The binder covered a largely nonpolar patch of its target, a GyrI-like small molecule binding domain-containing protein from Nonomuraea. A helix rich in glycine and alanine ran through the patch, with loops on either side. Every structure and every effect on binding described here was computed, not measured.

Target sequence: MLVELKTYGPATCLSVTGMGAPGGAEHVAAIGALFAVAGGMGGPAGPLEGLWWVEDPRPGLEVERELWRWHLMLPAAGALEPGALESARELVRSPGSAVDRVRVVTYTEGLCVEALHLGPFSEEYVTLKAMEEFMAERGLVVNGPHHEVYLTPLDDPEPRTVLRQPVRQG

Starting binder, a 65-residue minibinder: MKKEESSQEFYKLAAEFAKVAAVKDDKEKEKMKKEAKEKLRKYLKENPDSENAQYAKLFLKLLSN

Computed backbone of the complex, before any changes:
Amino acid sequence: MLVELKTYGPATCLSVTGMGAPGGAEHVAAIGALFAVAGGMGGPAGPLEGLWWVEDPRPGLEVERELWRWHLMLPAAGALEPGALESARELVRSPGSAVDRVRVVTYTEGLCVEALHLGPFSEEYVTLKAMEEFMAERGLVVNGPHHEVYLTPLDDPEPRTVLRQPVRQG
Amino acid sequence: MKKEESSQEFYKLAAEFAKVAAVKDDKEKEKMKKEAKEKLRKYLKENPDSENAQYAKLFLKLLSN
């Protein structure tokens, strides 16, 4: 398993912030809104991504999934164009949809520990453990939320997810 | 279907997916989920190599929960 240290600069994307289980109503509504708005401005420019955290001192995997918080993020071709967000919203707005919650955000993660996870989400703990050991060997501590980049669809026979952890020297 | 036309068709389906997610009446929502899933399956059959095929599969999964 390859674990790497990488530095990421500013990135701009469409984002919706929420709380709730993967596949639950809030998560589904946010995903739909991101892709609808992206469609109104030239389409996605990369894979769906998520930042994940909990407001709980326990490890996140021990916390009830309904309490998981997230920024869902989608790179979009037109996101940097002035006025593109509101123009896209006008094209795709429907009553009750999360389209009006979509924002353009710019974020910078800086120094990160990163690994390509090959396999189902239920096995991510193996990859996360390797990342934690890599951090411990180098005196690195967490410095931001857990980041996932979804390289493959859910039903892919060979699932691939980038796991990324912002870090700093401890 | 041409790449541009396939992408535009997908974006219409994404807007429909977002609308279905917002419906509150259970009976209407189930009807709209069924209709959206049929369109997504048709899209995937006609556009198996589309760059958006992975997202259409995601939408089908989410509508099946």
């Amino acid at each position: 398993m390859l674990v790497e240290l990488k530095t990421y600069g500013p990135a701009t994307c469409l984002s919706v912030t929420g709380m709730g289980a993967p596949g639950g109503a809030e998560h589904v509504a946010a995903i739909g809104a991101l892709f609808a708005v992206a469609g109104g401005m030239g389409g996605p420019a990369g894979p769906l991504e998520g930042l994940w955290w909990v407001e709980d001192p326990r490890p996140g995997l021990e916390v009830e999934r309904e309490l998981w918080r997230w920024h869902l993020m989608l790179p979009a071709a037109g996101a940097l164009e002035p006025g593109a967000l509101e123009s896209a919203r006008e094209l795709v707005r429907s009553p009750g949809s999360a389209v009006d919650r979509v924002r353009v955000v710019t974020y910078t993660e800086g120094l990160c520990v990163e690994a390509l996870h090959l396999g189902p989400f239920s096995e991510e703990y193996v990859t996360l453990k390797a990342m934690e050991e890599f951090m411990a060997e180098r005196g690195l501590v967490v410095n931001g939320p857990h980041h996932e980049v979804y390289l493959t669809p859910l039903d892919d026979p060979e699932p691939r997810t980038v796991l990324r952890q912002p870090v700093r020297q401890g | 279907m041409k790449k541009e036309e396939s992408s535009q068709e997908f974006y219409k389906l994404a807007a429909e997916f977002a609308k279905v997610a917002a419906v509150k009446d259970d009976k209407e929502k189930e009807k709209m989920k069924k209709e959206a899933k049929e369109k997504l399956r048709k899209y995937l059959k006609e556009n198996p190599d589309s760059e958006n095929a992975q997202y259409a599969k995601l939408f089908l999964k989410l509508l099946s929960n």

The binder's first helix lay along the target's V28, A29, G32 and F35 and reached the loops at P44 and S94. Its third helix met the target's V28, F35, P153 and L154. Each mutant was built on the best design so far and compared with it. Mutations always refer to the binder.

The first mutant, A36L, changed an alanine in the binder's second helix that had no steady contact with the target. Predicted binding after A36L was stronger, and the mutation was kept. The leucine also stayed off the target, although the binder's Y55 gained a contact with the target's P44. Any benefit was probably indirect, perhaps through packing within the binder.

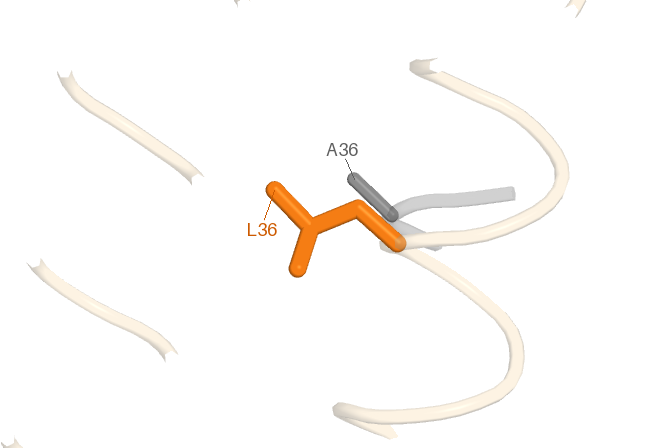
A36L, with no target residue near enough to draw; in all close-ups the old side chain is gray, the new one orange and target residues blue. Only one of the repeated predictions is pictured each time, with dashes for its possible hydrogen bonds; the text counts only contacts that most of the models share.

F10K replaced a first-helix phenylalanine that grazed the target's F35. Set against the best design so far, this mutant was a far weaker predicted binder. It could not be placed reliably on the target. The ring may have mattered more than its light contact suggested, supporting a nonpolar cluster that a charged lysine would disturb.

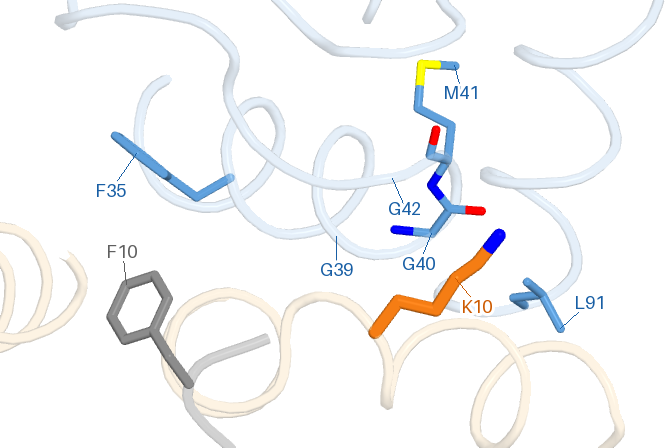
F10K laid onto the earlier pose, near the target's F35, G39 to G42 and L91.

L58F enlarged a third-helix leucine that lightly touched the target's I31, L48 and L154. The mutant was predicted to bind far worse. No dependable binding pose emerged. Since both side chains are hydrophobic, the likely problem was shape, with too little room for a rigid ring.

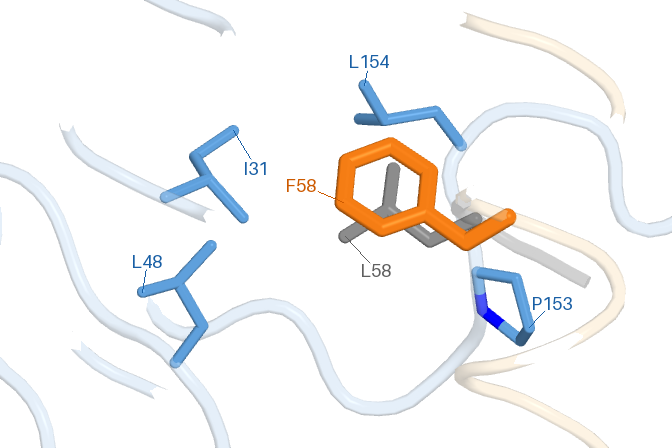
L58F with the target's I31, L48, P153 and L154.

Q54G+L62E changed both ends of the third helix's contact face, where Q54 rested on the target's P153 and L62 on its V28 and I31. For predicted binding, the pair was highly beneficial, and it was carried forward. G54 only brushed the target's P153 and D155, E62 lay against its A25 and V28, and the pose shifted. The binder's F10, A14 and Y55 gained packing against the target's F35, A36 and I31, respectively, while its F17 and A18 lost the target's G32 and its A21 lost A29. Reseating may explain the gain, but neither mutation could be credited alone.

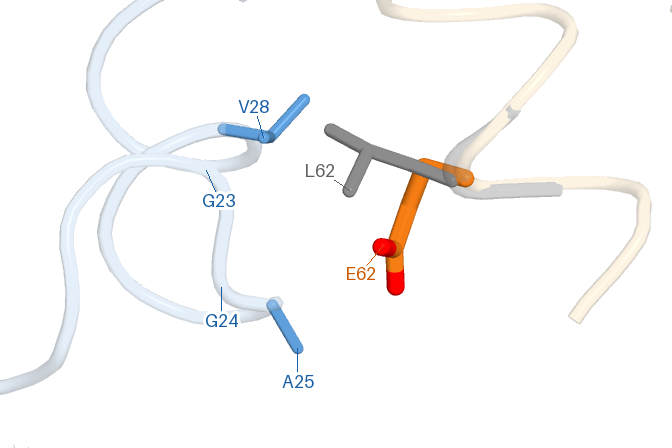
L62E near the target's G23, G24, A25 and V28, with the old binder laid onto the new pose.

F59L shrank a third-helix ring that now covered the target's V28 and G32. Computed binding after F59L was about the same, so F59 stayed. Leucine reached the same residues more lightly, suggesting that a smaller hydrophobe could serve here.

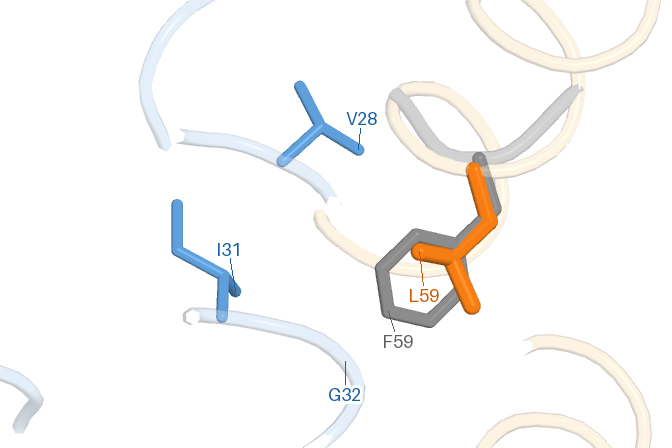
F59L with the target's V28, I31 and G32.

Y11A+F17R removed two first-helix aromatics. Y11 had lain over the target's G39, G43 and P44, and F17 against its V28. This mutant was a weaker predicted binder and was set aside. A11 merely skimmed the target's F35, A36 and G39, while R17 contacted its V28 and A29. Glycine and proline offer a good surface for a flat ring, so losing the tyrosine was a plausible cause, though the arginine may have contributed.

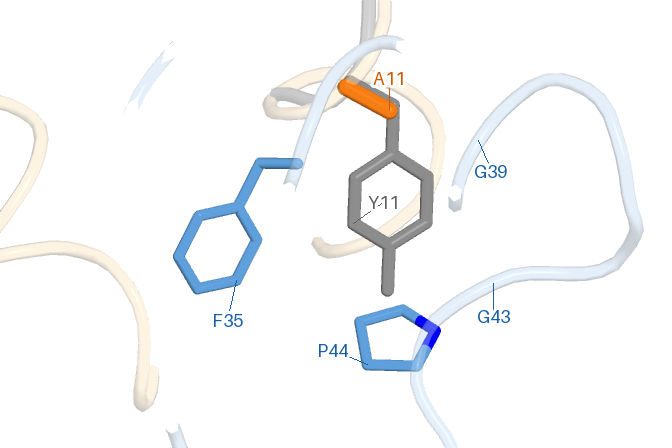
Y11A with the target's F35, G39, G43 and P44.

A22V+K57M altered an alanine touching the target's S97 and a lysine with no persistent target contact. The mutant was expected to bind about equally well and was not adopted. V22 reached the target's G96 as well as S97, M57 stayed clear, and the binder's K61 formed a salt bridge with the target's D155. These added contacts, probably fairly exposed to water, brought no evident net gain.

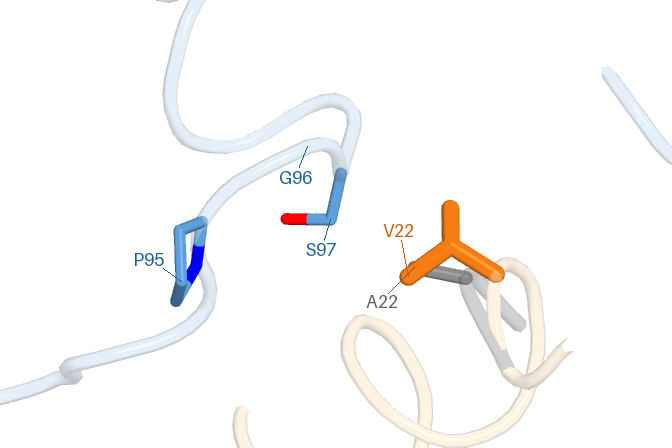
A22V with the target's P95, G96 and S97.

L58F+F59R changed neighbors that both leaned on the target's V28, with F59 also covering G32. For modelled binding, the pair was very harmful. The complex had no trustworthy pose. L58F had done similar damage alone on an earlier design, so the cost of putting a charge at binder position 59 could not be separated out.

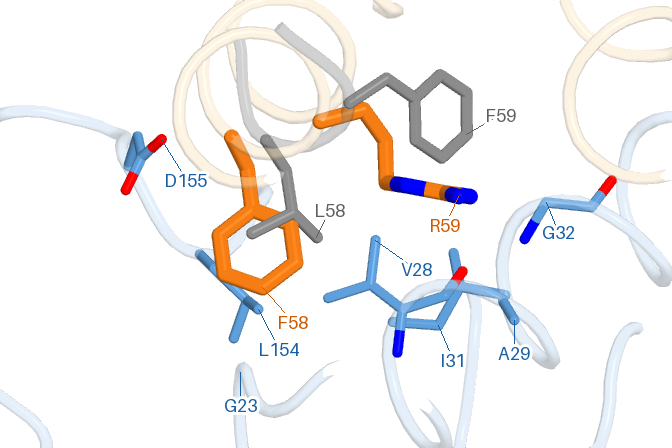
L58F+F59R laid onto the earlier pose, near the target's V28, I31, G32, L154 and D155.

F10I+A15L replaced the ring now seated against the target's F35 and an alanine just touching its A36, V92 and S94. Predicted binding afterward was much weaker, and the pair was dropped. I10 made no steady target contact, whereas L15 settled against the target's A36 and V92. Together with F10K, this hinted that position 10 needed an aromatic ring, though the leucine's share was unknown.

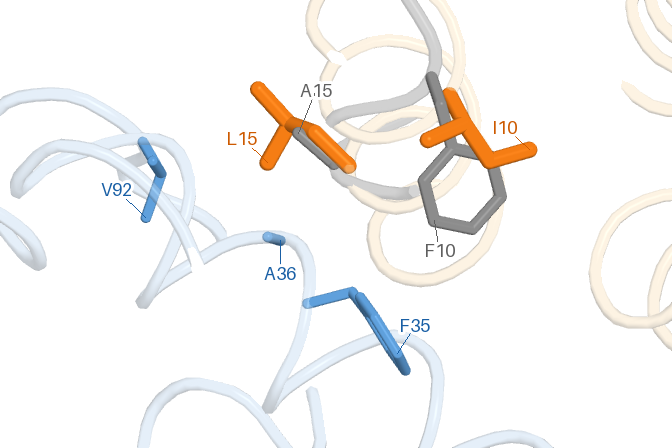
F10I+A15L with the target's F35, A36 and V92.

M1S changed the binder's first residue, in a loop with no lasting target contact. The mutant was a stronger predicted binder and became the best design so far. Serine did not engage the target either, but the salt bridge from the binder's K61 to the target's D155 appeared. That bridge had also formed in A22V+K57M without a gain, so the contacts did not clearly explain the result.

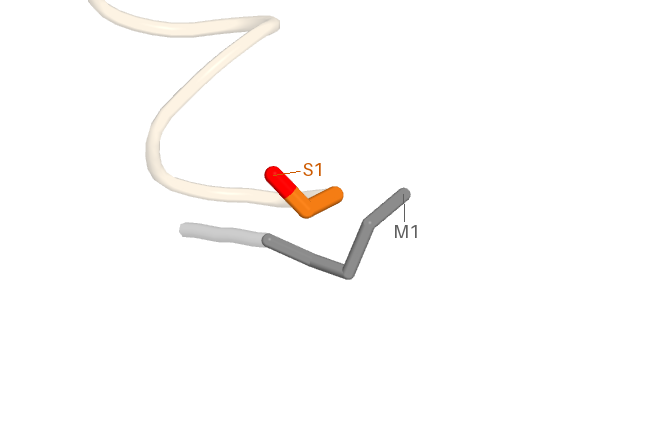
M1S, with no target residue near enough to draw.

Y11S+F17W changed the tyrosine spanning the target's F35, G39, G43 and P44, and the phenylalanine on its V28 and A29. The mutant was predicted to bind far worse. S11 only grazed the target's F35, A36, G39 and P44, and W17 held V28 but not A29. The binder's K61 lost its salt bridge, while its K19 gained a backbone hydrogen bond to the target's S94. Both mutants with a small residue at position 11 had now lost ground, but both also changed F17.

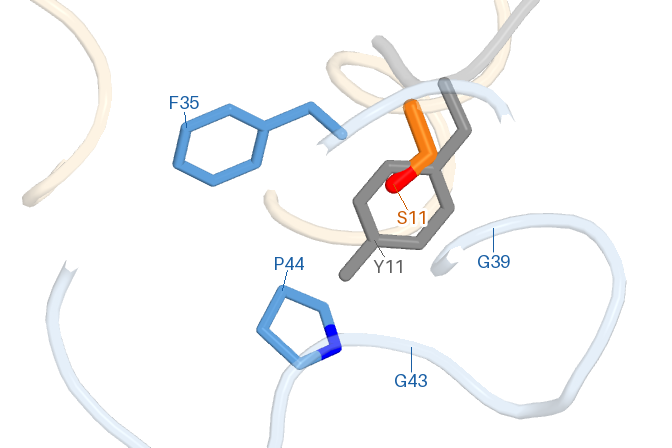
Y11S with the target's F35, G39, G43 and P44.

V23T swapped a loop valine, which made no regular target contact, for a polar residue of similar shape. For predicted binding it was inconsequential, and V23 remained. Threonine also stayed off the target. The hydrogen bond between the binder's K19 and the target's S94 appeared again, apparently worth little.

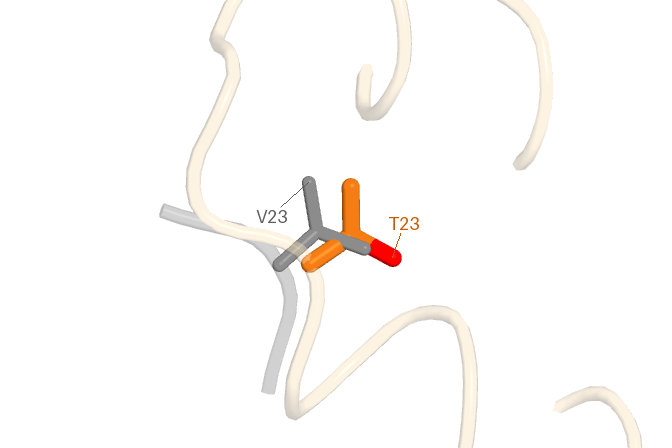
V23T, with no target residue near enough to draw.

A15L+E62D changed an alanine with a backbone hydrogen bond to the target's S94 and shortened the glutamate on its A25 and V28. Expected binding afterward was essentially unchanged, and neither mutation was kept. L15 again met the target's A36 and V92, D62 retained only V28, and the binder's K19 came against the target's S94. Leucine's apparent tolerance here pointed toward F10I as the costly half of the earlier pair.

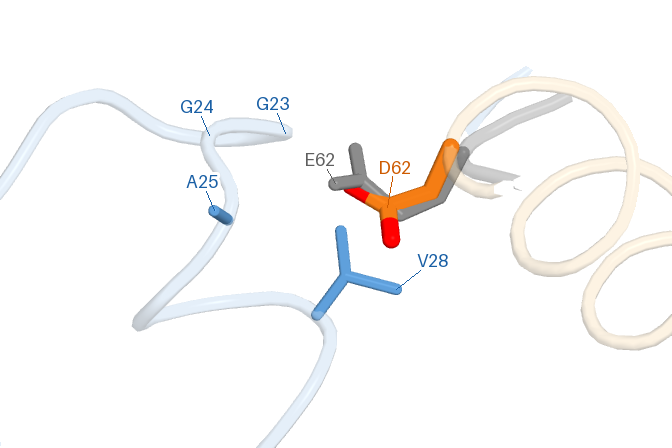
E62D with the target's G23, G24, A25 and V28.

Y55E replaced a third-helix tyrosine nestled among the target's I31, F35, L48 and P153. Compared with the best design so far, this mutant was a weaker predicted binder. Glutamate kept only the target's F35, and the binder's K61 lost its salt bridge. A smaller, charged side chain probably filled this hydrophobic hollow poorly and paid a price for shedding water.

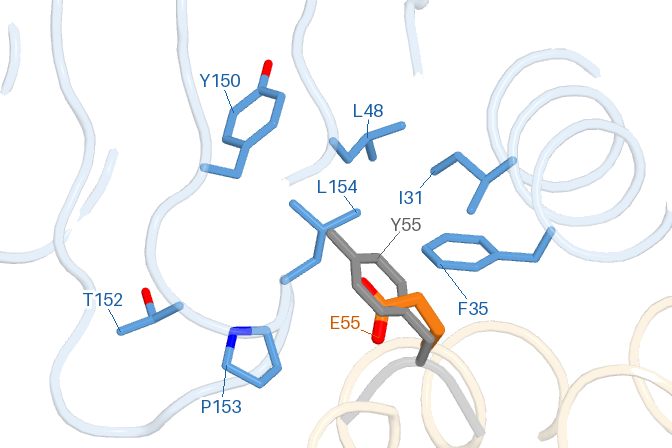
Y55E with the target's I31, F35, L48, Y150 and T152 to L154.

A21I+E62T altered a first-helix alanine that just reached the target's A29 and the glutamate on its A25 and V28. The mutant was predicted to bind better, and both mutations were carried forward. I21 covered the target's A25 and A29, while T62 sat on V28. The binder's L58 gained the target's L154, and its A14 lost the target's F35 and A36. Isoleucine plausibly filled space above the two target alanines, but its effect was not isolated from the threonine's.

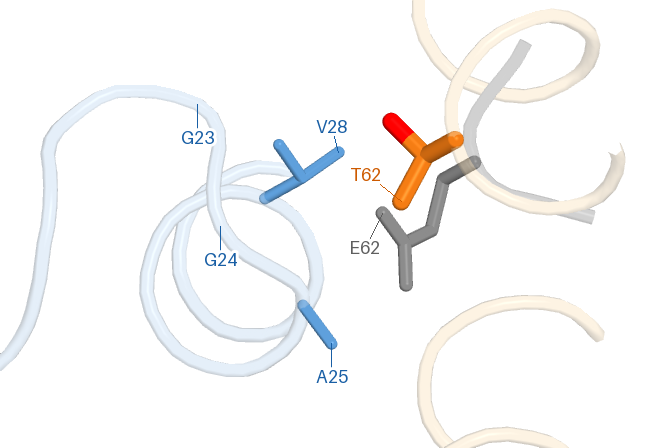
E62T with the target's G23, G24, A25 and V28.

A14Q+F59I changed an alanine facing the target's G32 and the ring over its V28 and G32. For computed binding, the pair was severely harmful. No convincing pose was found. Glutamine may have been too long for the close approach between helices. Isoleucine could also have contributed, since it branches nearer the backbone than the tolerated leucine.

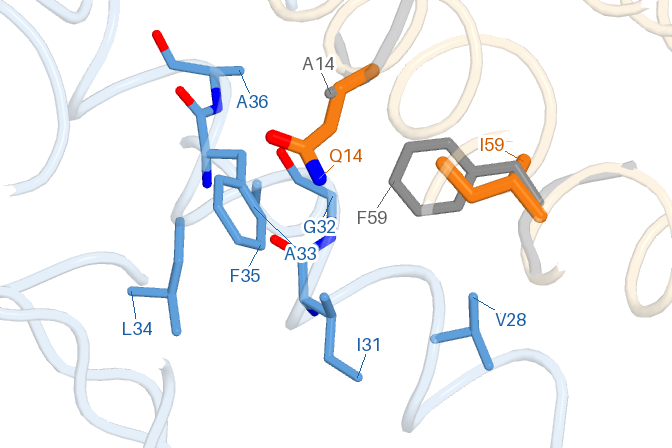
A14Q+F59I laid onto the earlier pose, near the target's V28 and I31 to A36.

A14W+T62H put rings in place of the same alanine on the target's G32 and the threonine on its V28. Predicted binding after these mutations was far weaker. The binder's placement was again uncertain. Crowding at position 14 would account for both this result and the previous one, although the histidine could not be cleared of blame.

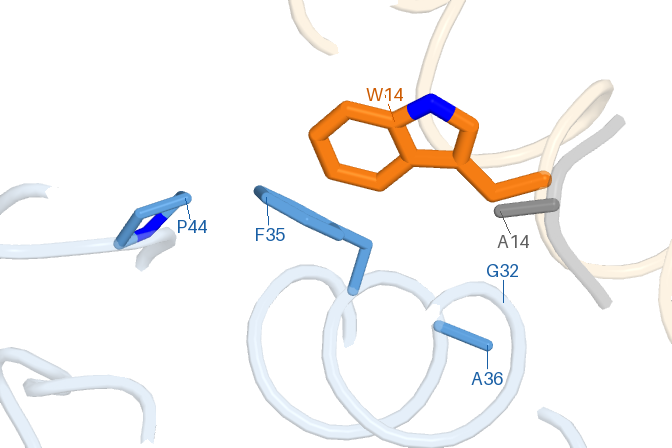
A14W with the target's G32, F35, A36 and P44.

A18V+T62Q enlarged a first-helix alanine on the target's A33 and the threonine on its V28. The mutant was an equivalent predicted binder and was not taken up. V18 touched the target's G32, A33 and V99, and Q62 lay against A25 instead of V28. The binder's A14 regained the target's F35 and A36, but its F17 lost the target's A29 and its I21 lost A25. Gains and losses may have cancelled.

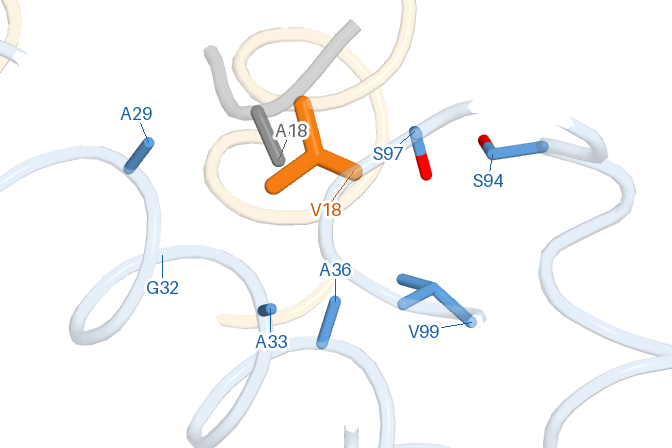
A18V with the target's A29, G32, A33, A36, S94, S97 and V99.

The best design overall carried M1S+A21I+A36L+Q54G+L62T. Its modelled interface was confident, and its predicted binding was far stronger than the starting design's.

Final binder: SKKEESSQEFYKLAAEFAKVIAVKDDKEKEKMKKELKEKLRKYLKENPDSENAGYAKLFLKTLSN

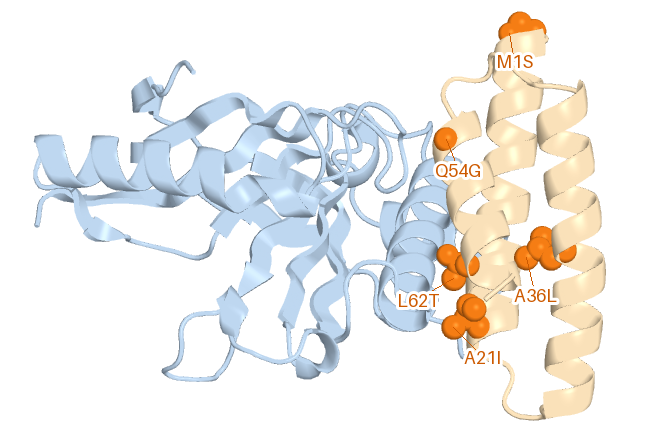
The final complex, with the target pale blue, the binder pale orange and side chains that differ from the start as orange spheres.

The predictions favored a close, mostly hydrophobic fit by the binder's first and third helices. They favored aromatic rings at binder position 10, against the target's F35, and at 55, among its I31, F35, L48 and P153. Tyrosine at 11 over the target's G39 to P44 loop and phenylalanine at 17 on its V28 and A29 also looked worth keeping, though they were only changed together. Leucine suited position 58, beside the target's V28 and L154, and either phenylalanine or leucine suited 59.

Small side chains were favored where the helices met: alanine at binder position 14, over the target's G32, and alanine or perhaps valine at 18. On evidence from paired mutations, the predictions also favored isoleucine at 21, glycine at 54 and a modest polar residue such as threonine at 62. The binder's K61 paired with the target's D155, but that bridge did not guarantee a gain. The predictions argued against charge at binder positions 10 and 55, a ring at 58 and, less directly, bulk at 14 or a small residue at 11.